Biochemist: The target is the staphylococcal transcriptional regulator CtsR: MMHNMSDIIEQYIKQLFEEAEADVVEIQRANIAERFDCVPSQLNYVIKTRFTNEHGYEIESKRGGGGYIRITKIETKDHANYIKHLMSLIGTSLSQQQAYYIIDGLLENGLISEREAKMIAAVVDRETLKMDVAARDIIRANILKRLLPVINYY

The starting design is a 94-residue minibinder: SKEAREAKEKALNEMLELGVALYLYLNLFGTDEEKEDMKEIEDKIFDLDKGKITLEQLLEFVREKYAKRENRSEPMQEVLKKMIEALEEAIKKQ

Modelled complex:
Amino acid sequence: MMHNMSDIIEQYIKQLFEEAEADVVEIQRANIAERFDCVPSQLNYVIKTRFTNEHGYEIESKRGGGGYIRITKIETKDHANYIKHLMSLIGTSLSQQQAYYIIDGLLENGLISEREAKMIAAVVDRETLKMDVAARDIIRANILKRLLPVINYY
Amino acid sequence: SKEAREAKEKALNEMLELGVALYLYLNLFGTDEEKEDMKEIEDKIFDLDKGKITLEQLLEFVREKYAKRENRSEPMQEVLKKMIEALEEAIKKQ
């Protein structure tokens, strides 16, 4: 499997959590740019794709040339806590993209298998929920709200 | 020019938004080939942002990926088509 620069930056950030045995990492944007010779947009992209709320991260960003990104990792090995976190992210409606983030987060954190992830994604997909956008986003939210508690107990 | 710079920035932002959507889809449903193609496109998008390649060079690269259709999913092809359209629009305003 190929690793591109985004994957390398992701691995580096995840390693910072492991080496520090900490739930919080502060990253100076300038340090990343210098270390990896990357543009600011790439770090933002890595954060947006790999360190989402749905994966169990909270992001605090400070603007400016010497700005920080503070990444707080929610304890996801405690599956009940992670499910509670995911439940808090789901409102009365849920887009397909956000549902896919939730499913990917469940898979990455070991709560579901790859087979289960594909099954759940198929159930909540827009091609399955053939109705207007507002109605299907509401139903999609309801499906995941009923599913998440069951995942942890069975 | 300012207009050309703004057109490139708009295209770059649109490419990255499409990249987020495709990355997530491919994690769940993508073949190894599709995932590898996306990683290459991703690197080229950031090469554009660094000024290492031109809009025309990125467009040619994405078109080559789009033309290789065997065993590629419809969502992958839809995103690649949208990337091509965004790049064509930016080149038009260049």

Where do they meet?

Structural biologist: Binder helix 1 lies across the target's helices, from Tyr45 and Thr49 over to Tyr100 and Ala121. Binder helix 2 meets the target's N-terminus and its stretch from Asp37 to Tyr45. All the structures and binding effects here come from computation rather than measurement.

Biochemist: With the start as our reference, what does V20E in helix 1 do?

Structural biologist: This design is predicted to bind more tightly. Valine rests against the target's Tyr45, Lys48 and Thr49. Glutamate leaves Tyr45 but adds a salt bridge to Lys48 and hydrogen bonds to target Gln97 and Tyr101. These polar partners apparently outweigh lost contacts elsewhere with target Tyr45 and Tyr100. It becomes the reference.

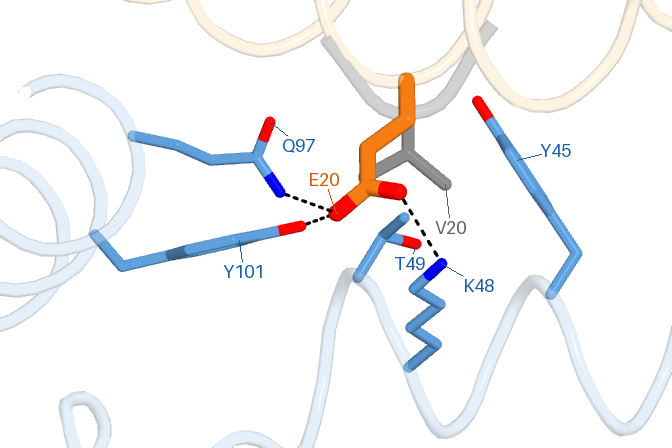
V20E, with the old side chain gray, the new one orange, and target Tyr45, Lys48, Thr49, Gln97 and Tyr101 blue. Each close-up shows one of several predicted models, with close polar atoms joined by dashes; a bond that most other predictions lack is treated as absent in the text.

Biochemist: And E42V, in helix 2?

Structural biologist: Predicted binding is far weaker, so Glu42 stays. Its carboxylate hydrogen-bonds to the target's Asn4, Ser6 and Tyr45, whereas valine only leans on Tyr45. Binder Lys39 also loses hydrogen bonds to target Met2 and Asn4, suggesting that Glu42 helps hold the target's N-terminus in place.

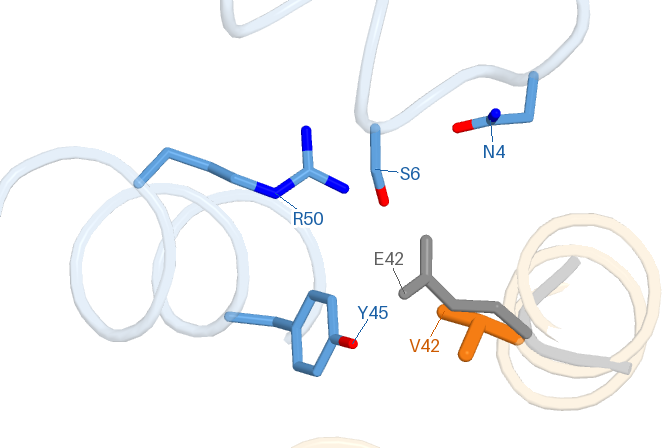
E42V beside target Asn4, Ser6, Tyr45 and Arg50.

Biochemist: What about L28I in helix 1?

Structural biologist: Tighter binding is predicted. Leucine reaches only target Tyr100, while isoleucine also meets Ile103, Ala117, Lys118 and Ala121. The two are isomers, so branching nearer the backbone probably fits this largely nonpolar patch better. The reference now carries V20E and L28I.

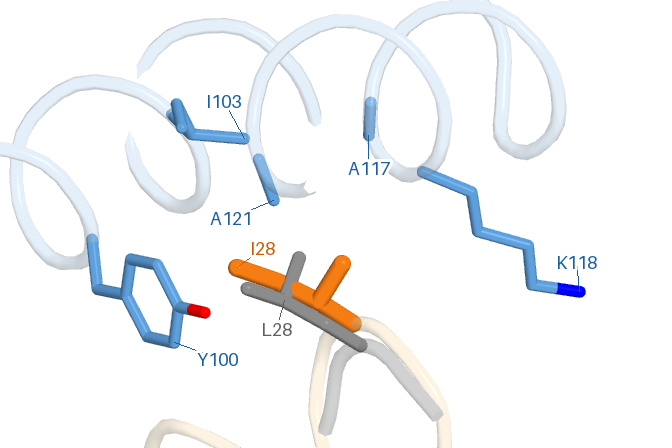
L28I with target Tyr100, Ile103, Ala117, Lys118 and Ala121.

Biochemist: How does N27Y fare, next door?

Structural biologist: It is predicted to bind much more weakly, and is dropped. Asparagine touches target Asp104, and tyrosine extends to Leu107 too. Binder Phe29 gains target Ala122, but binder Glu20, Tyr23 and Ile28 lose packing against target Lys48, Thr49 and Ile103, respectively. The bulky ring may unseat the helix.

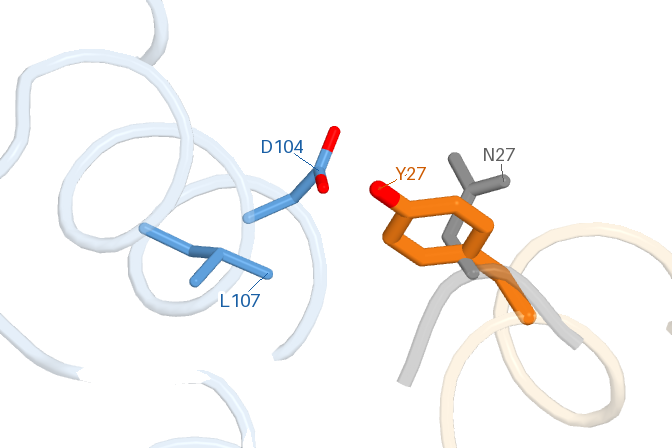
N27Y near target Asp104 and Leu107.

Biochemist: What happens with K39R in helix 2?

Structural biologist: Predicted binding is about the same, and the reference keeps lysine. Arginine preserves the salt bridge to target Asp7 and the backbone hydrogen bond to Asn4, while giving up contacts with Met1 and Met2. Binder Phe29 also picks up target Tyr100. Either positive side chain seems to serve.

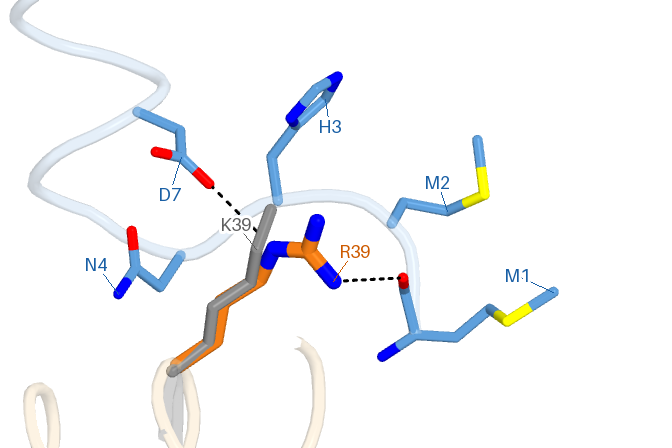
K39R with target Met1, Met2, His3, Asn4 and Asp7.

Biochemist: And E36L, in the same helix?

Structural biologist: That substitution makes little difference to computed binding and isn't kept. Glutamate only grazes target Met2, and leucine settles against it. Packing on a probably flexible chain end may be worth little.

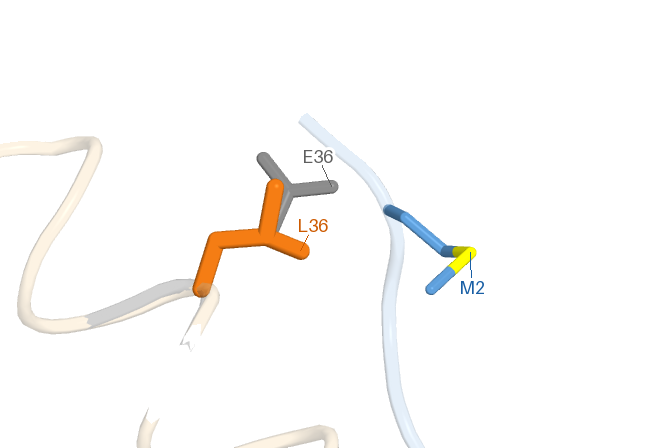
E36L beside target Met2.

Biochemist: What about E36D?

Structural biologist: Modelled affinity is again essentially unchanged, so Glu36 remains. The shorter aspartate touches target Met2 and hydrogen-bonds to its backbone, but that bond may merely replace one with water.

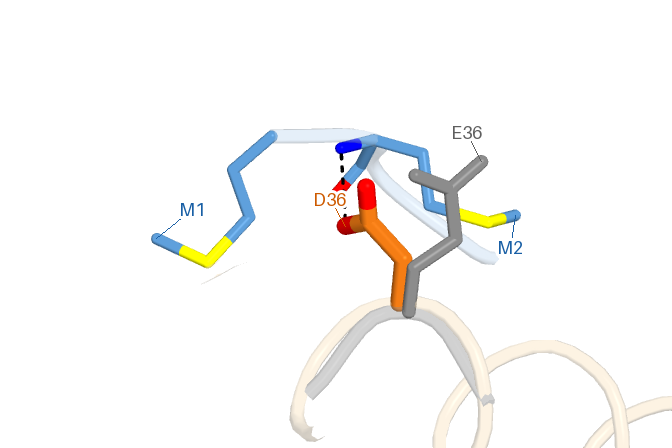
E36D near target Met1 and Met2.

Biochemist: Further along helix 2, what does F46G do?

Structural biologist: The design is predicted to bind more weakly than the reference, which stands. The phenylalanine ring lies against target Ser41, Gln42 and Tyr45, while glycine scarcely reaches Val39 and Gln42. New hydrogen bonds from binder Gly19 and Asn27 to target Tyr45 and Asp104 apparently cannot replace that packing.

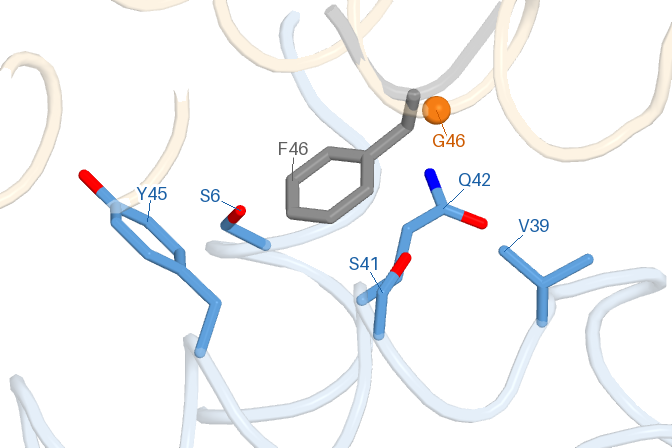
F46G with target Ser6, Val39, Ser41, Gln42 and Tyr45.

Biochemist: And K50R, a turn later?

Structural biologist: There is no appreciable change in predicted binding, and lysine stays. Both side chains contact target Val39, but arginine lacks the hydrogen bond to the backbone of target Asp37, which suggests that bond contributes little.

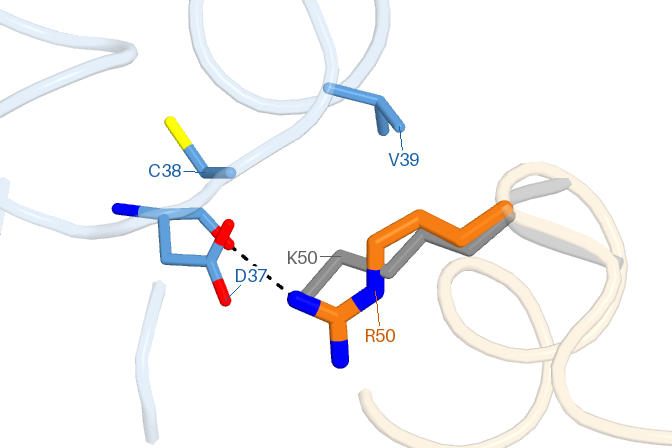
K50R beside target Asp37, Cys38 and Val39.

Biochemist: How about the adjacent substitution, D49A?

Structural biologist: It is expected to bind about as tightly as the reference, and isn't carried forward. Aspartate touches target Val39 and hydrogen-bonds to Ser41, while alanine just brushes Val39. This hydrogen bond also looks dispensable.

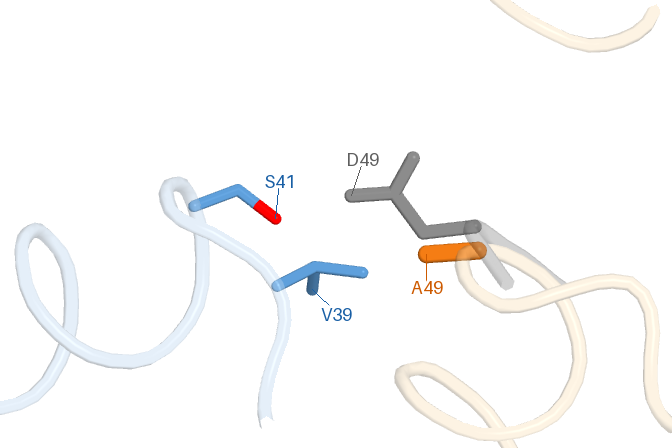
D49A near target Val39 and Ser41.

Biochemist: Back in helix 1, what comes of L24Q?

Structural biologist: Weaker binding is predicted, so Leu24 is retained. Leucine sits against target Gln97 and Tyr101. Glutamine contacts target Tyr100, Tyr101 and Asp104 and hydrogen-bonds to the Thr49 backbone. Although other contacts appear, binder Glu20 loses its hydrogen bonds to Gln97 and Tyr101, and binder Ile28 loses target Ala121. A polar group here seems to disturb its neighbours.

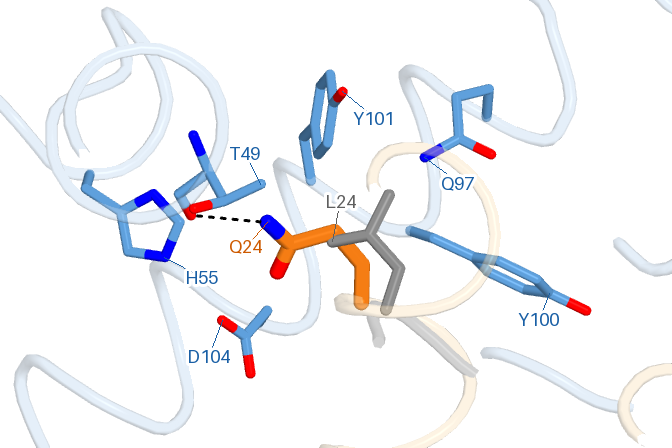
L24Q with target Thr49, His55, Gln97, Tyr100, Tyr101 and Asp104.

Biochemist: And L24K?

Structural biologist: This design, too, is predicted to bind more weakly and is set aside. Lysine keeps leucine's partners, adds target Tyr100 and hydrogen-bonds to Gln97. However, binder Glu20 loses its own bond to Gln97, and binder Ile28 loses target Ala117. Both polar replacements disrupt the same neighbours, which may explain the preference for leucine.

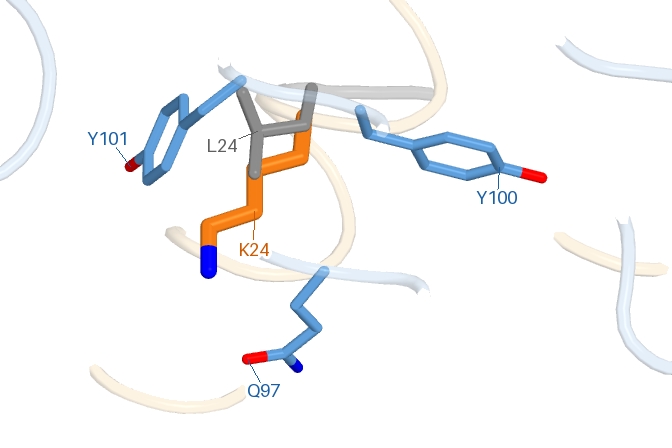
L24K beside target Gln97, Tyr100 and Tyr101.

Biochemist: What does Y25F do, one residue along?

Structural biologist: Computed binding holds roughly steady, and the reference is unchanged. Either ring only skims target Tyr100, so the hydroxyl seems to have little role at the interface.

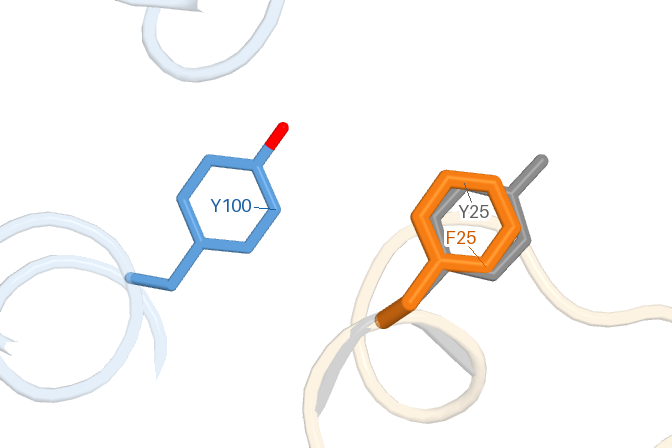
Y25F near target Tyr100.

Biochemist: What about F46S in helix 2?

Structural biologist: It is predicted to bind far more weakly, so Phe46 stays. Serine trades the ring's packing on target Ser41, Gln42 and Tyr45 for a hydrogen bond to Gln42, and binder Gly19 and Asn27 gain the same bonds as with glycine. Lost bulk probably hurts both designs, though the contacts don't explain why serine fares worse.

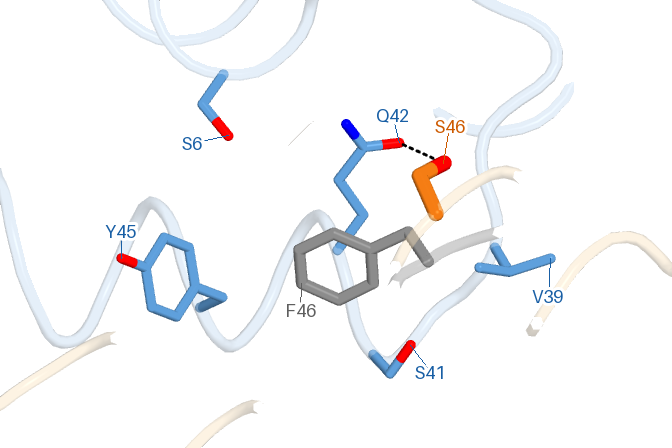
F46S with target Ser6, Val39, Ser41, Gln42 and Tyr45.

Biochemist: And E20K in helix 1?

Structural biologist: Predicted binding weakens, and the reference keeps Glu20. Lysine rests on target Tyr45 and Thr49, but forfeits the hydrogen bonds to Gln97 and Tyr101 and the salt bridge to Lys48, whose nearby positive charge probably repels it. Binder Ile28 also loses target Ala117 and Ala121, though binder Phe29 gains target Tyr100.

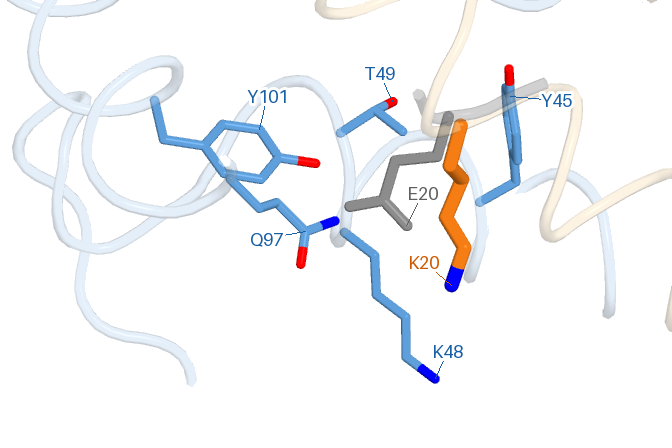
E20K beside target Tyr45, Lys48, Thr49, Gln97 and Tyr101.

Biochemist: Which design is best overall?

Structural biologist: The one with V20E and L28I. It is predicted to bind far more tightly than the start, and its interface is modelled with confidence: SKEAREAKEKALNEMLELGEALYLYLNIFGTDEEKEDMKEIEDKIFDLDKGKITLEQLLEFVREKYAKRENRSEPMQEVLKKMIEALEEAIKKQ

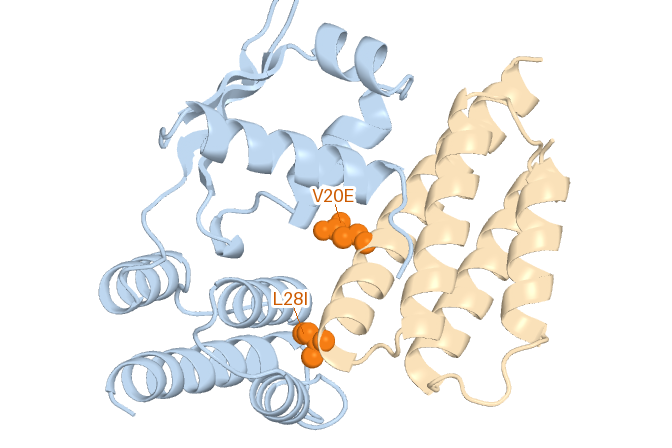
The whole final complex, with the target pale blue, the binder pale orange, and the V20E and L28I side chains as orange spheres.

Biochemist: So what does CtsR want from a binder?

Structural biologist: On binder helix 1, the predictions favor glutamate at 20 to engage target Lys48, Gln97 and Tyr101, nonpolar leucine beside it at 24, and isoleucine at 28 for the patch around target Ile103 and Ala121. Binder Tyr23 contacts target Thr49 and Arg50, but no substitution tests it.

On helix 2, they favor glutamate at 42 for hydrogen bonds to target Asn4, Ser6 and Tyr45, and a large nonpolar ring at 46. Lysine or arginine at 39 pairs with target Asp7, while binder positions 25, 36, 49 and 50 tolerate the substitutions tried. The predictions argue against positive charge at 20, polar side chains at 24, a bulky ring at 27, loss of hydrogen bonding at 42 and small residues at 46.